Building a Minibinder Against Mycoredoxin, One Trial at a Time

The target is mycoredoxin from Chloroflexota, a small redox protein, and the sequence used here may be only one domain of it.

Target sequence: MKNNITIYGAYWCPDCRRSKRFLSEYQIAYNWIDIEQDDEARAYVEKLNHGKRIIPTITFGDGSFLVEPSNAELAKKLNLATQDAHSFHDVTIIGAGRPG

The binder is a minibinder of 78 residues, built from four strands and two helices.

Starting design: LAVLRIGNYTITFNAVVNKGIKGVNVFLFRDGRYVMDEEFKYRSRAEVNAKVDRAFAFFSERDRQRIKRIIFELFRQQ

Computed backbone of the complex, before any changes:
């Protein structure tokens, strides 16, 4: 419920970079999808936004999404989704955390 | 997500999940404050290595190698 965050956006988009920076700063895992390179992702964003290509559009594991959220709106959303983040994010993963 | 700490720097690594070319978004923070970010797309090992060396030139070669290892591991996991 609190994971599976995906940011749909574009490299040139300052608001998209701001949301990536915010999530990265708080060490919250997210997936990034560049809609400039992905016609299906672009169509999905347009579907969520009533035909308009509005970025960033951020989807969450509970099926909800936010459109062009401020950092404050993201923080509010994540407080509901990241209540156990301390137990998860207290451990720093060095070297990707996966055996190769 | 991977996180690497070097002194007072924190570097975060998140996957690009588009179909096609593999990628990693990398953010650098110093004392918790944003410094810079880069997107690394895998086109060749040489191109990735060169971009890491340019973007993180003020880090030692040892620390740049640590950054490279994480990026390539994330490419391998995709």
């Amino acid at each position: 419920m609190k994971n599976n965050i995906t940011i749909y956006g574009a490299y040139w988009c300052p608001d998209c970079r701001r949301s990536k920076r915010f999530l990265s700063e708080y060490q919250i895992a997210y997936n990034w999808i560049d809609i400039e390179q992905d016609d299906e992702a672009r169509a999905y964003v347009e579907k969520l936004n009533h035909g308009k290509r509005i970025i960033p559009t951020i989807t969450f594991g509970d099926g909800s999404f936010l459109v062009e959220p401020s950092n404050a709106e993201l923080a509010k959303k994540l407080n509901l989704a990241t209540q156990d983040a301390h137990s998860f994010h207290d451990v720093t993963i060095i070297g990707a955390g996966r055996p190769g | 997500l991977a996180v690497l700490r070097i002194g007072n720097y924190t570097i975060t690594f998140n996957a690009v999940v588009n179909k096609g070319i593999k990628g990693v978004n990398v953010f650098l923070f110093r004392d918790g404050r944003y410094v810079m970010d880069e997107e690394f797309k895998y086109r060749s090992r040489a191109e990735v290595n060169a971009k890491v060396d340019r973007a993180f030139a003020f880090f030692s070669e040892r620390d740049r190698q640590r950054i490279k290892r994480i990026i390539f591991e994330l490419f391998r996991q995709q």

Every structure and every outcome described here was computed, not measured. Whether any of these designs really binds is unknown.

In the starting model, the binder's second strand ran beside the target's Trp32-Asp34 strand. Binder Ala15 and Val17 made backbone-to-backbone hydrogen bonds with target Trp32. On either side of them, the side chains of Asn14 and Asn18 bonded to the backbone of target Tyr30 and Asp34. Binder Leu1 and Val3, on the first strand, lay near target Gln27. Phe27 and Phe29, on the third, covered a helix bearing target Lys20, Arg21, Ser24 and Glu25. On the fourth, Tyr34 touched target Arg21 and Glu39 touched target Tyr11. Lys19, in a loop, formed a salt bridge with target Glu40.

Each trial below made two replacements together and was compared with the template, meaning the best design so far.

Trial 1 combined L1M and F27M. This variant is predicted to show weaker binding than the template, which was kept. Leu1 had rested against target Gln27 and Ala29, and Met1 reached Ile28 as well. At position 27, Phe had covered target Lys20, Arg21 and Ser24, while Met lost Ser24. A plausible reason is that a flexible Met fills this surface less well than a flat aromatic ring, though the pair was not separated.

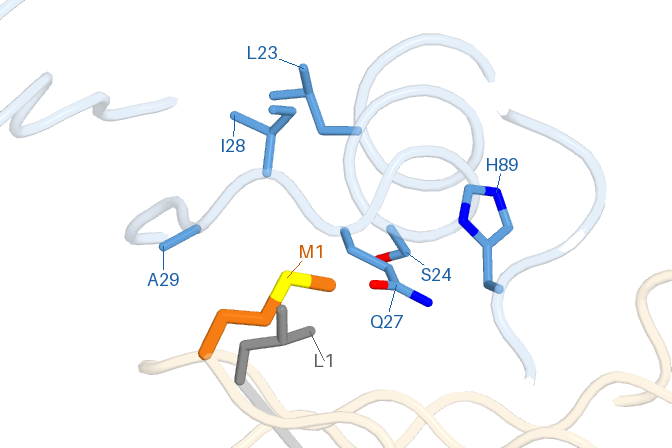
Close-up of L1M, with the old side chain in gray, the new one in orange and target residues in blue, among them Gln27, Ile28 and Ala29. The close-ups each come from a single predicted structure, whose polar contacts are dashed; only those that persist from model to model count as bonds in the text.

Trial 2 combined V3W and E73Y. The predicted effect on binding was negative, so the template stayed. Val3 had sat against target Gln27, but Trp3 held no lasting contact with the target. Glu73, on the second helix, had been only marginally close to target Pro99 and Gly100, and Tyr73 gained nothing there. Trp may simply be too large for the space Val occupied.

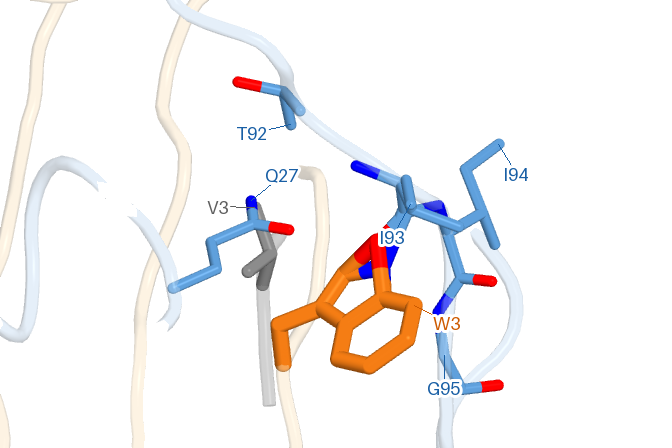
Close-up of V3W beside target residues Gln27, Thr92 and Ile93.

Trial 3 combined A15V and D37T. If I had to sum up the pair in a word, it'd be worse, and by a large margin in the prediction; the template was unchanged. Ala15 had paired with target Trp32 through its backbone, and Asp37 had sat at the edge of reach of target Arg17. The variant's complex was not modelled reliably, so its contacts cannot explain the result. Val's extra bulk on the central strand is one possible cause, and the loss of Asp37's negative charge cannot be excluded.

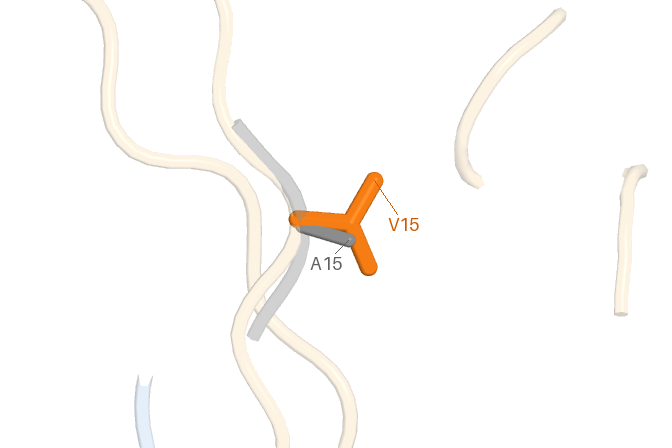
Close-up of A15V, with the variant laid onto the earlier design's pose and no target residue close enough to be drawn.

Trial 4 combined N14I and F27E. This variant is predicted to show much weaker binding than the template, which was retained. Asn14 had bonded through its side chain to the backbone of target Tyr30, and Phe27 had covered Lys20, Arg21 and Ser24. The new model was too uncertain to read contacts from. Ile cannot make a side-chain hydrogen bond, which may have contributed. Glu27 would bring a negative charge towards a positive patch, yet that attraction did not rescue the pair.

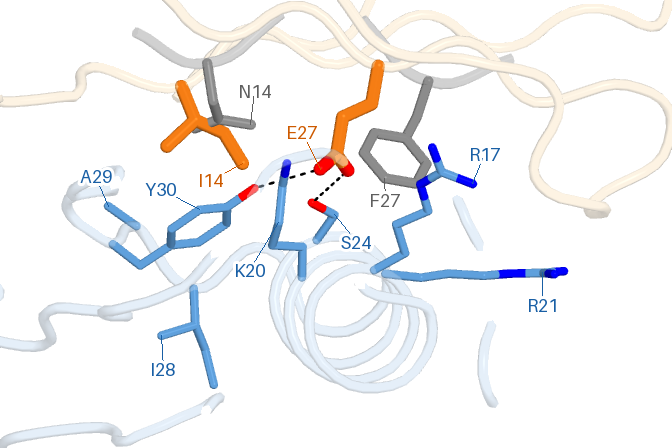
Close-up of N14I and F27E beside target residues Lys20, Arg21, Ser24 and Tyr30.

Trial 5 combined K19Q and F27V. The predicted effect on binding was negative, and the template carried on. Lys19 had formed its salt bridge with target Glu40, and Gln, being uncharged, could not. Val27 offered a much smaller surface than Phe to target Lys20, Arg21 and Ser24. Again the model gave no dependable placement, so the two losses, either of which might matter, could not be weighed against each other.

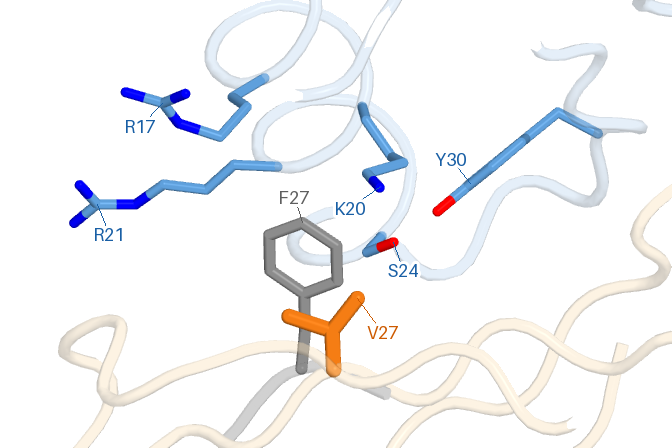
Close-up of F27V beside target residues Lys20, Arg21 and Ser24.

Trial 6 combined L1F and E39F. If I had to sum up the pair in a word, it'd be better, as predicted binding goes, and this design became the new template. Phe1 kept Leu1's contacts with target Gln27 and Ala29 and added Ile28. Phe39 stayed against target Tyr11, as Glu39 had. Elsewhere, Thr12 gained a hydrogen bond to target Ser24, Asn25 one to Tyr11 and Tyr34 one to Arg17. The larger nonpolar surface at both positions may have helped, but neither replacement can claim the gain alone.

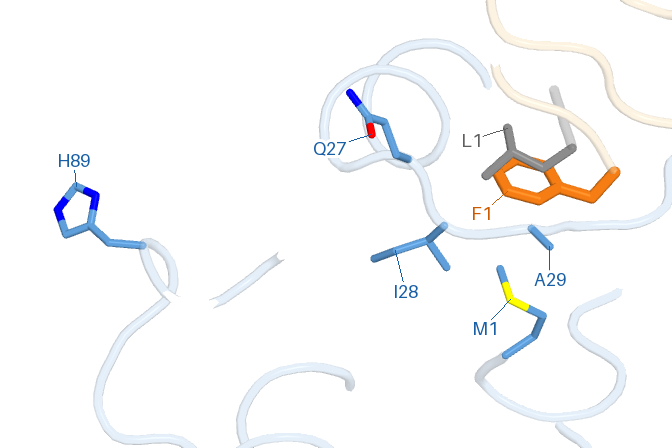
Close-up of L1F beside target residues Gln27, Ile28 and Ala29.

Trial 7 combined F1L, which restored the original residue, with N18Q. This variant is predicted to show weaker binding than the template, so nothing was carried forward. Leu1 gave up Ile28. Gln18 kept its contacts with target Ile33 and Asp34, including the bond to the Asp34 backbone. Around it, however, the Ala15 backbone pairing with Trp32 and Val17's contact with Ile33 disappeared. Gln is one carbon longer than Asn, which may have disturbed the strand pairing.

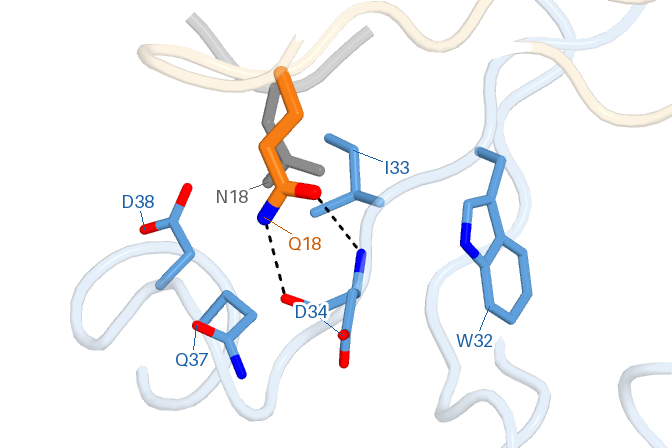
Close-up of N18Q beside target residues Trp32, Ile33 and Asp34.

Trial 8 combined N25D and Y34F. The predicted effect on binding was positive, and both replacements entered the template. Asn25 had bonded to target Tyr11; Asp25 instead formed a salt bridge with target Lys20 and a hydrogen bond to Tyr30. Phe34 kept Tyr34's contact with Arg21 but lost its hydrogen bond to Arg17. Some other contacts went too, including Thr12's bond to Ser24. The new pairing of opposite charges at Asp25 is the likeliest gain, though the trial did not isolate it.

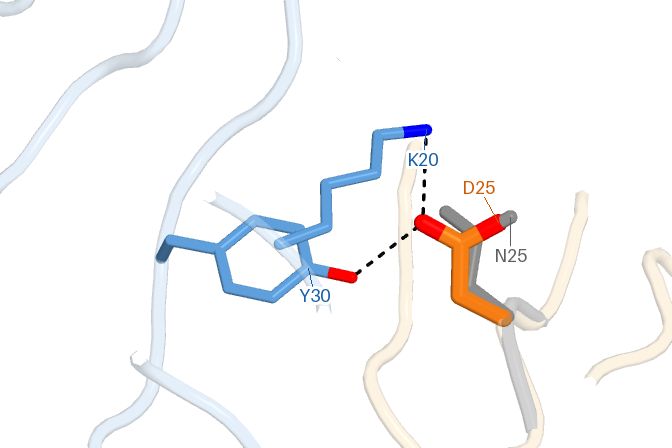
Close-up of N25D, with the old binder laid onto the new pose, beside target residues Lys20 and Tyr30.

Trial 9 combined N14M with F34Y, the latter undoing a replacement just adopted. If I had to sum up the pair in a word, it'd be worse, and the predicted loss was large; the template held. Asn14 had been bonded to the Tyr30 backbone, and Phe34 had lain against Arg21. No trustworthy arrangement emerged for the variant. Met, like Ile before it, has no side-chain group suited to replacing Asn's hydrogen bond, which may be part of the answer.

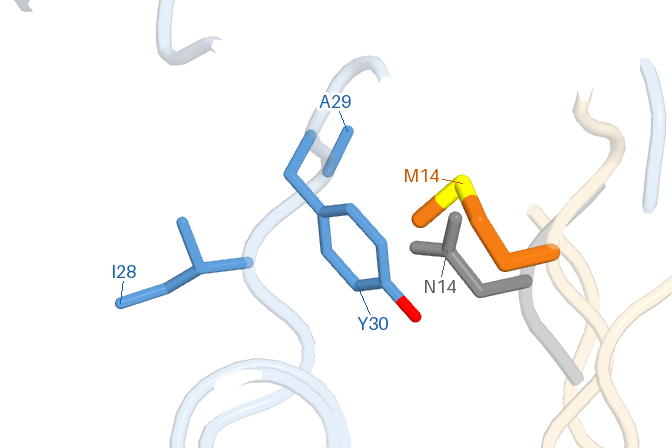
Close-up of N14M beside target residues Ile28, Ala29 and Tyr30.

Trial 10 combined T12Q and F29Y. This variant is predicted to show much weaker binding than the template, which remained in place. Gln12 still touched target Ser24, as Thr12 had. Tyr29 gained a hydrogen bond to Glu25 and a contact with Phe88, but lost Ser24. The whole binder shifted, and both Asn14 and Asn18 lost their bonds to the target's backbone. Those losses may outweigh the new bond, but which replacement caused the shift is unclear.

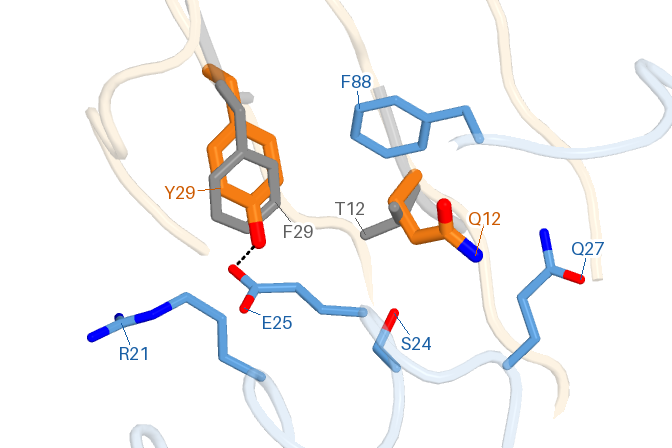
Close-up of T12Q and F29Y beside target residues Ser24, Glu25 and Phe88.

Trial 11 combined N14H and K19L. The predicted effect on binding was strongly negative, and the template was left alone. His14 still touched Tyr30 but bonded to Ser24 rather than to the Tyr30 backbone. Leu19 made no stable contact, where Lys19 had lain against target Asp38. Asp25 also lost its hydrogen bond to Tyr30 and its packing against Lys20. Being polar was apparently not enough at position 14, perhaps because His is larger and differently shaped than Asn.

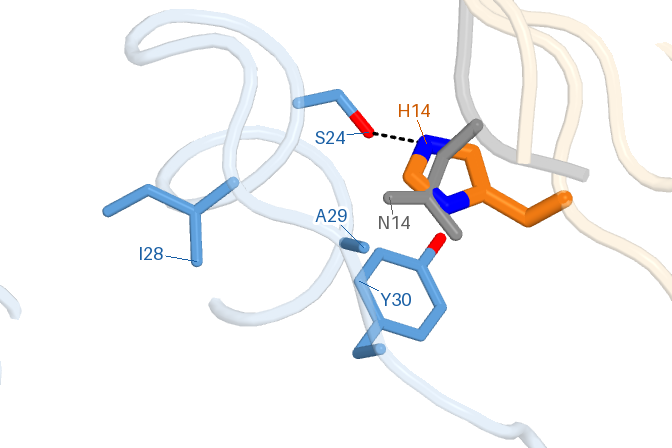
Close-up of N14H beside target residues Ser24, Ala29 and Tyr30.

Trial 12 combined N14L and D25Y. If I had to sum up the pair in a word, it'd be worse, far worse in predicted binding, and the template stood. Before the change, Asn14 held the Tyr30 backbone while Asp25 held Lys20 and Tyr30. The variant's pose could not be relied on. Leu lacks Asn's hydrogen-bonding group and Tyr lacks Asp's negative charge, so both anchors were probably weakened.

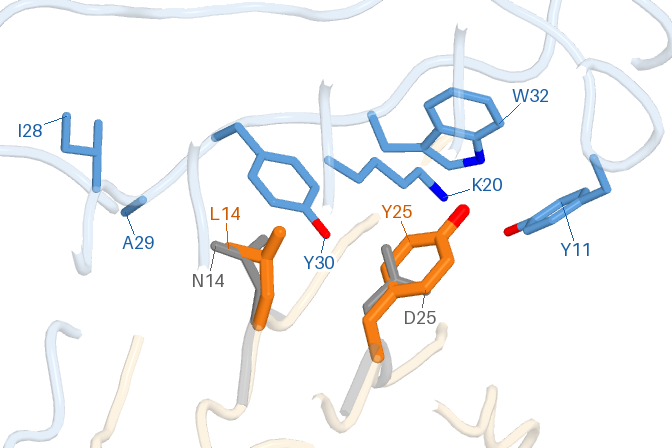
Close-up of N14L and D25Y, with the variant laid onto the earlier design's pose, beside target residues Lys20, Tyr30 and Trp32.

Trial 13 combined A2L and R5Y. This variant is predicted to show weaker binding than the template, which was not replaced. Neither Ala2 nor Leu2 held a lasting contact. Arg5 had been only loosely near target Gln27, whereas Tyr5 bonded to it and touched Ile93. Phe1 gained Ser24 and Ile28 as the binder shifted. These added contacts do not explain the poorer prediction.

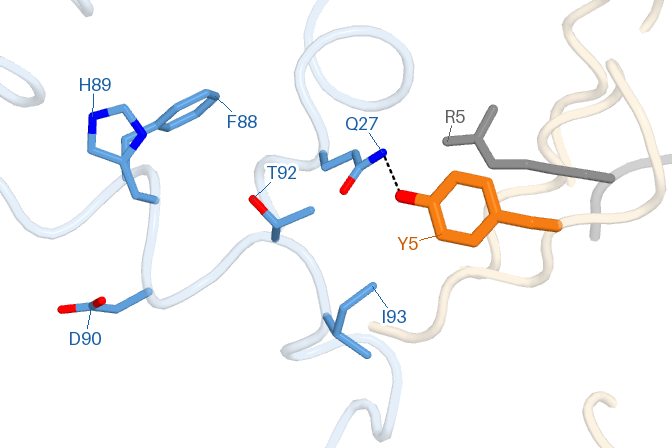
Close-up of R5Y beside target residues Gln27, Thr92 and Ile93.

Trial 14 combined A2G and F39A. The predicted effect on binding was neutral, and the template was kept. Position 2 again held no lasting contact. Ala39 still touched target Tyr11, as Phe39 had, and nearby Lys41 came to rest against Tyr11 too. That extra contact may have made up for the smaller side chain.

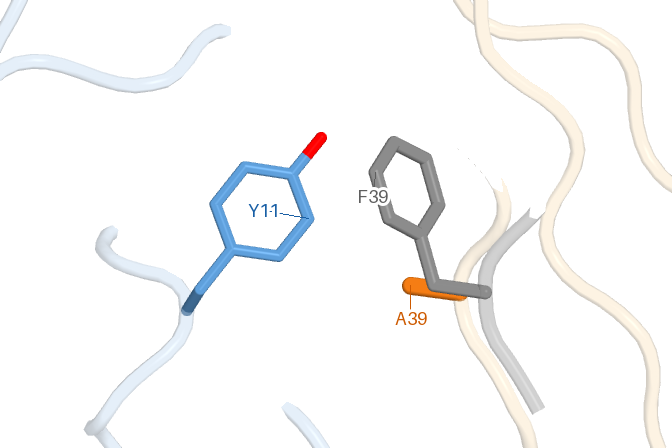
Close-up of F39A beside target residue Tyr11.

Trial 15 combined F1Q and I70F. If I had to sum up the pair in a word, it'd be worse, with a large predicted drop, and the template survived. Gln1 touched the same target residues as Phe1, Gln27 and Ala29, but the binder shifted. Position 70, on the second helix, had no lasting target contact before or after. A polar Gln probably gains less than Phe from lying against Ala29, though I70F may also have mattered.

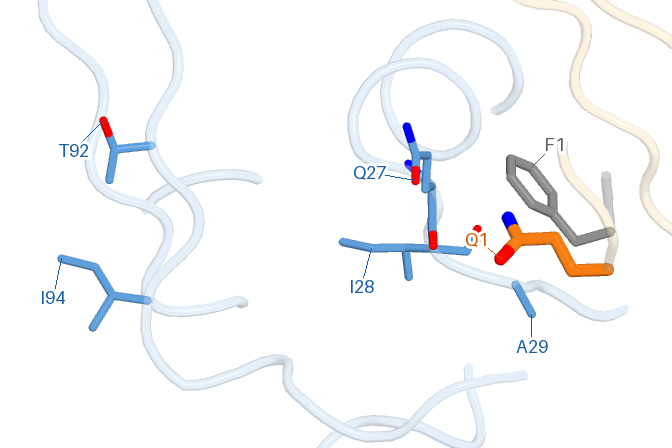
Close-up of F1Q beside target residues Gln27, Ile28 and Ala29.

Trial 16 combined F1L and F72Y. This variant is predicted to show binding on par with the template, which therefore stayed. Leu1 kept Gln27 and Ala29 and added Ile28. Position 72 held no lasting contact with either residue. Leu and Phe are both nonpolar, which may be what this spot mainly requires.

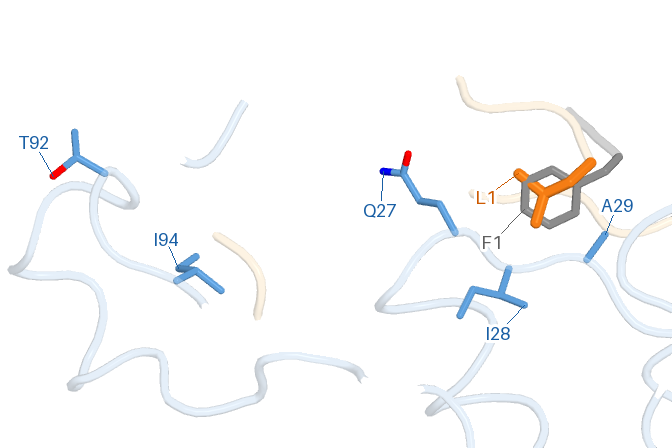
Close-up of F1L beside target residues Gln27, Ile28 and Ala29.

Trial 17 combined V16F and F39Q. The predicted effect on binding was positive, and the pair was adopted. Phe16 lay against target Trp32, as Val16 had, but with a larger, aromatic surface. Gln39 kept the contact with Tyr11. The binder's pose also shifted. The added aromatic surface against Trp32 is a reasonable explanation, although the two replacements were not tested apart.

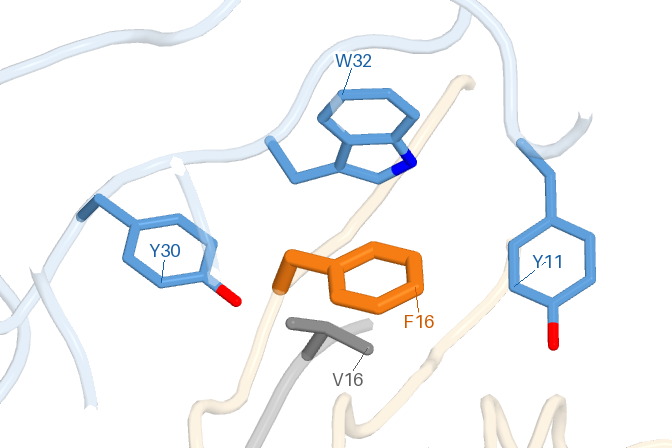
Close-up of V16F beside target residues Tyr11, Tyr30 and Trp32.

That was the final trial, and its design is the best overall, with predicted binding far stronger than the start's. It differs from the starting design by L1F, V16F, N25D, Y34F and E39Q.

Final design: FAVLRIGNYTITFNAFVNKGIKGVDVFLFRDGRFVMDEQFKYRSRAEVNAKVDRAFAFFSERDRQRIKRIIFELFRQQ

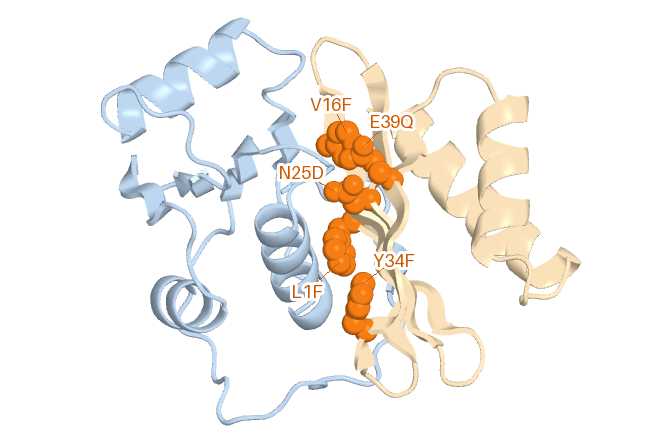
The whole final complex, with the target in pale blue, the binder in pale orange and the side chains that differ from the start as orange spheres.

What does this target want from a binder? The predictions favor a second strand lying along Tyr30-Asp34, with Asn at position 14 to bond to the Tyr30 backbone. Ile, Met, His and Leu there all came with large predicted losses, though always beside a second replacement. Asn18 also appears worth keeping, since it bonds to the backbone of Trp32 and Asp34 in the final model. Small Ala15 looks safer than Val, and Phe16 suits Trp32, again with the doubt that paired changes bring.

Against the helix bearing Lys20, Arg21 and Ser24, the predictions favor a broad aromatic Phe27; Met, Val and Glu all accompanied predicted losses. Asp25 complements Lys20 by charge, and Asp37 does the same for Arg17 in the final model. Phe34 provides nonpolar contact with Arg21. Near Gln27 and Ala29, position 1 should be nonpolar: Phe or Leu may serve, while Gln looks risky. Position 39, facing Tyr11, is forgiving, having accepted Phe, Ala and Gln without a predicted loss. The main things to avoid are giving up Asn14's hydrogen bond, shrinking or charging position 27 and, more tentatively, putting bulky Trp at position 3.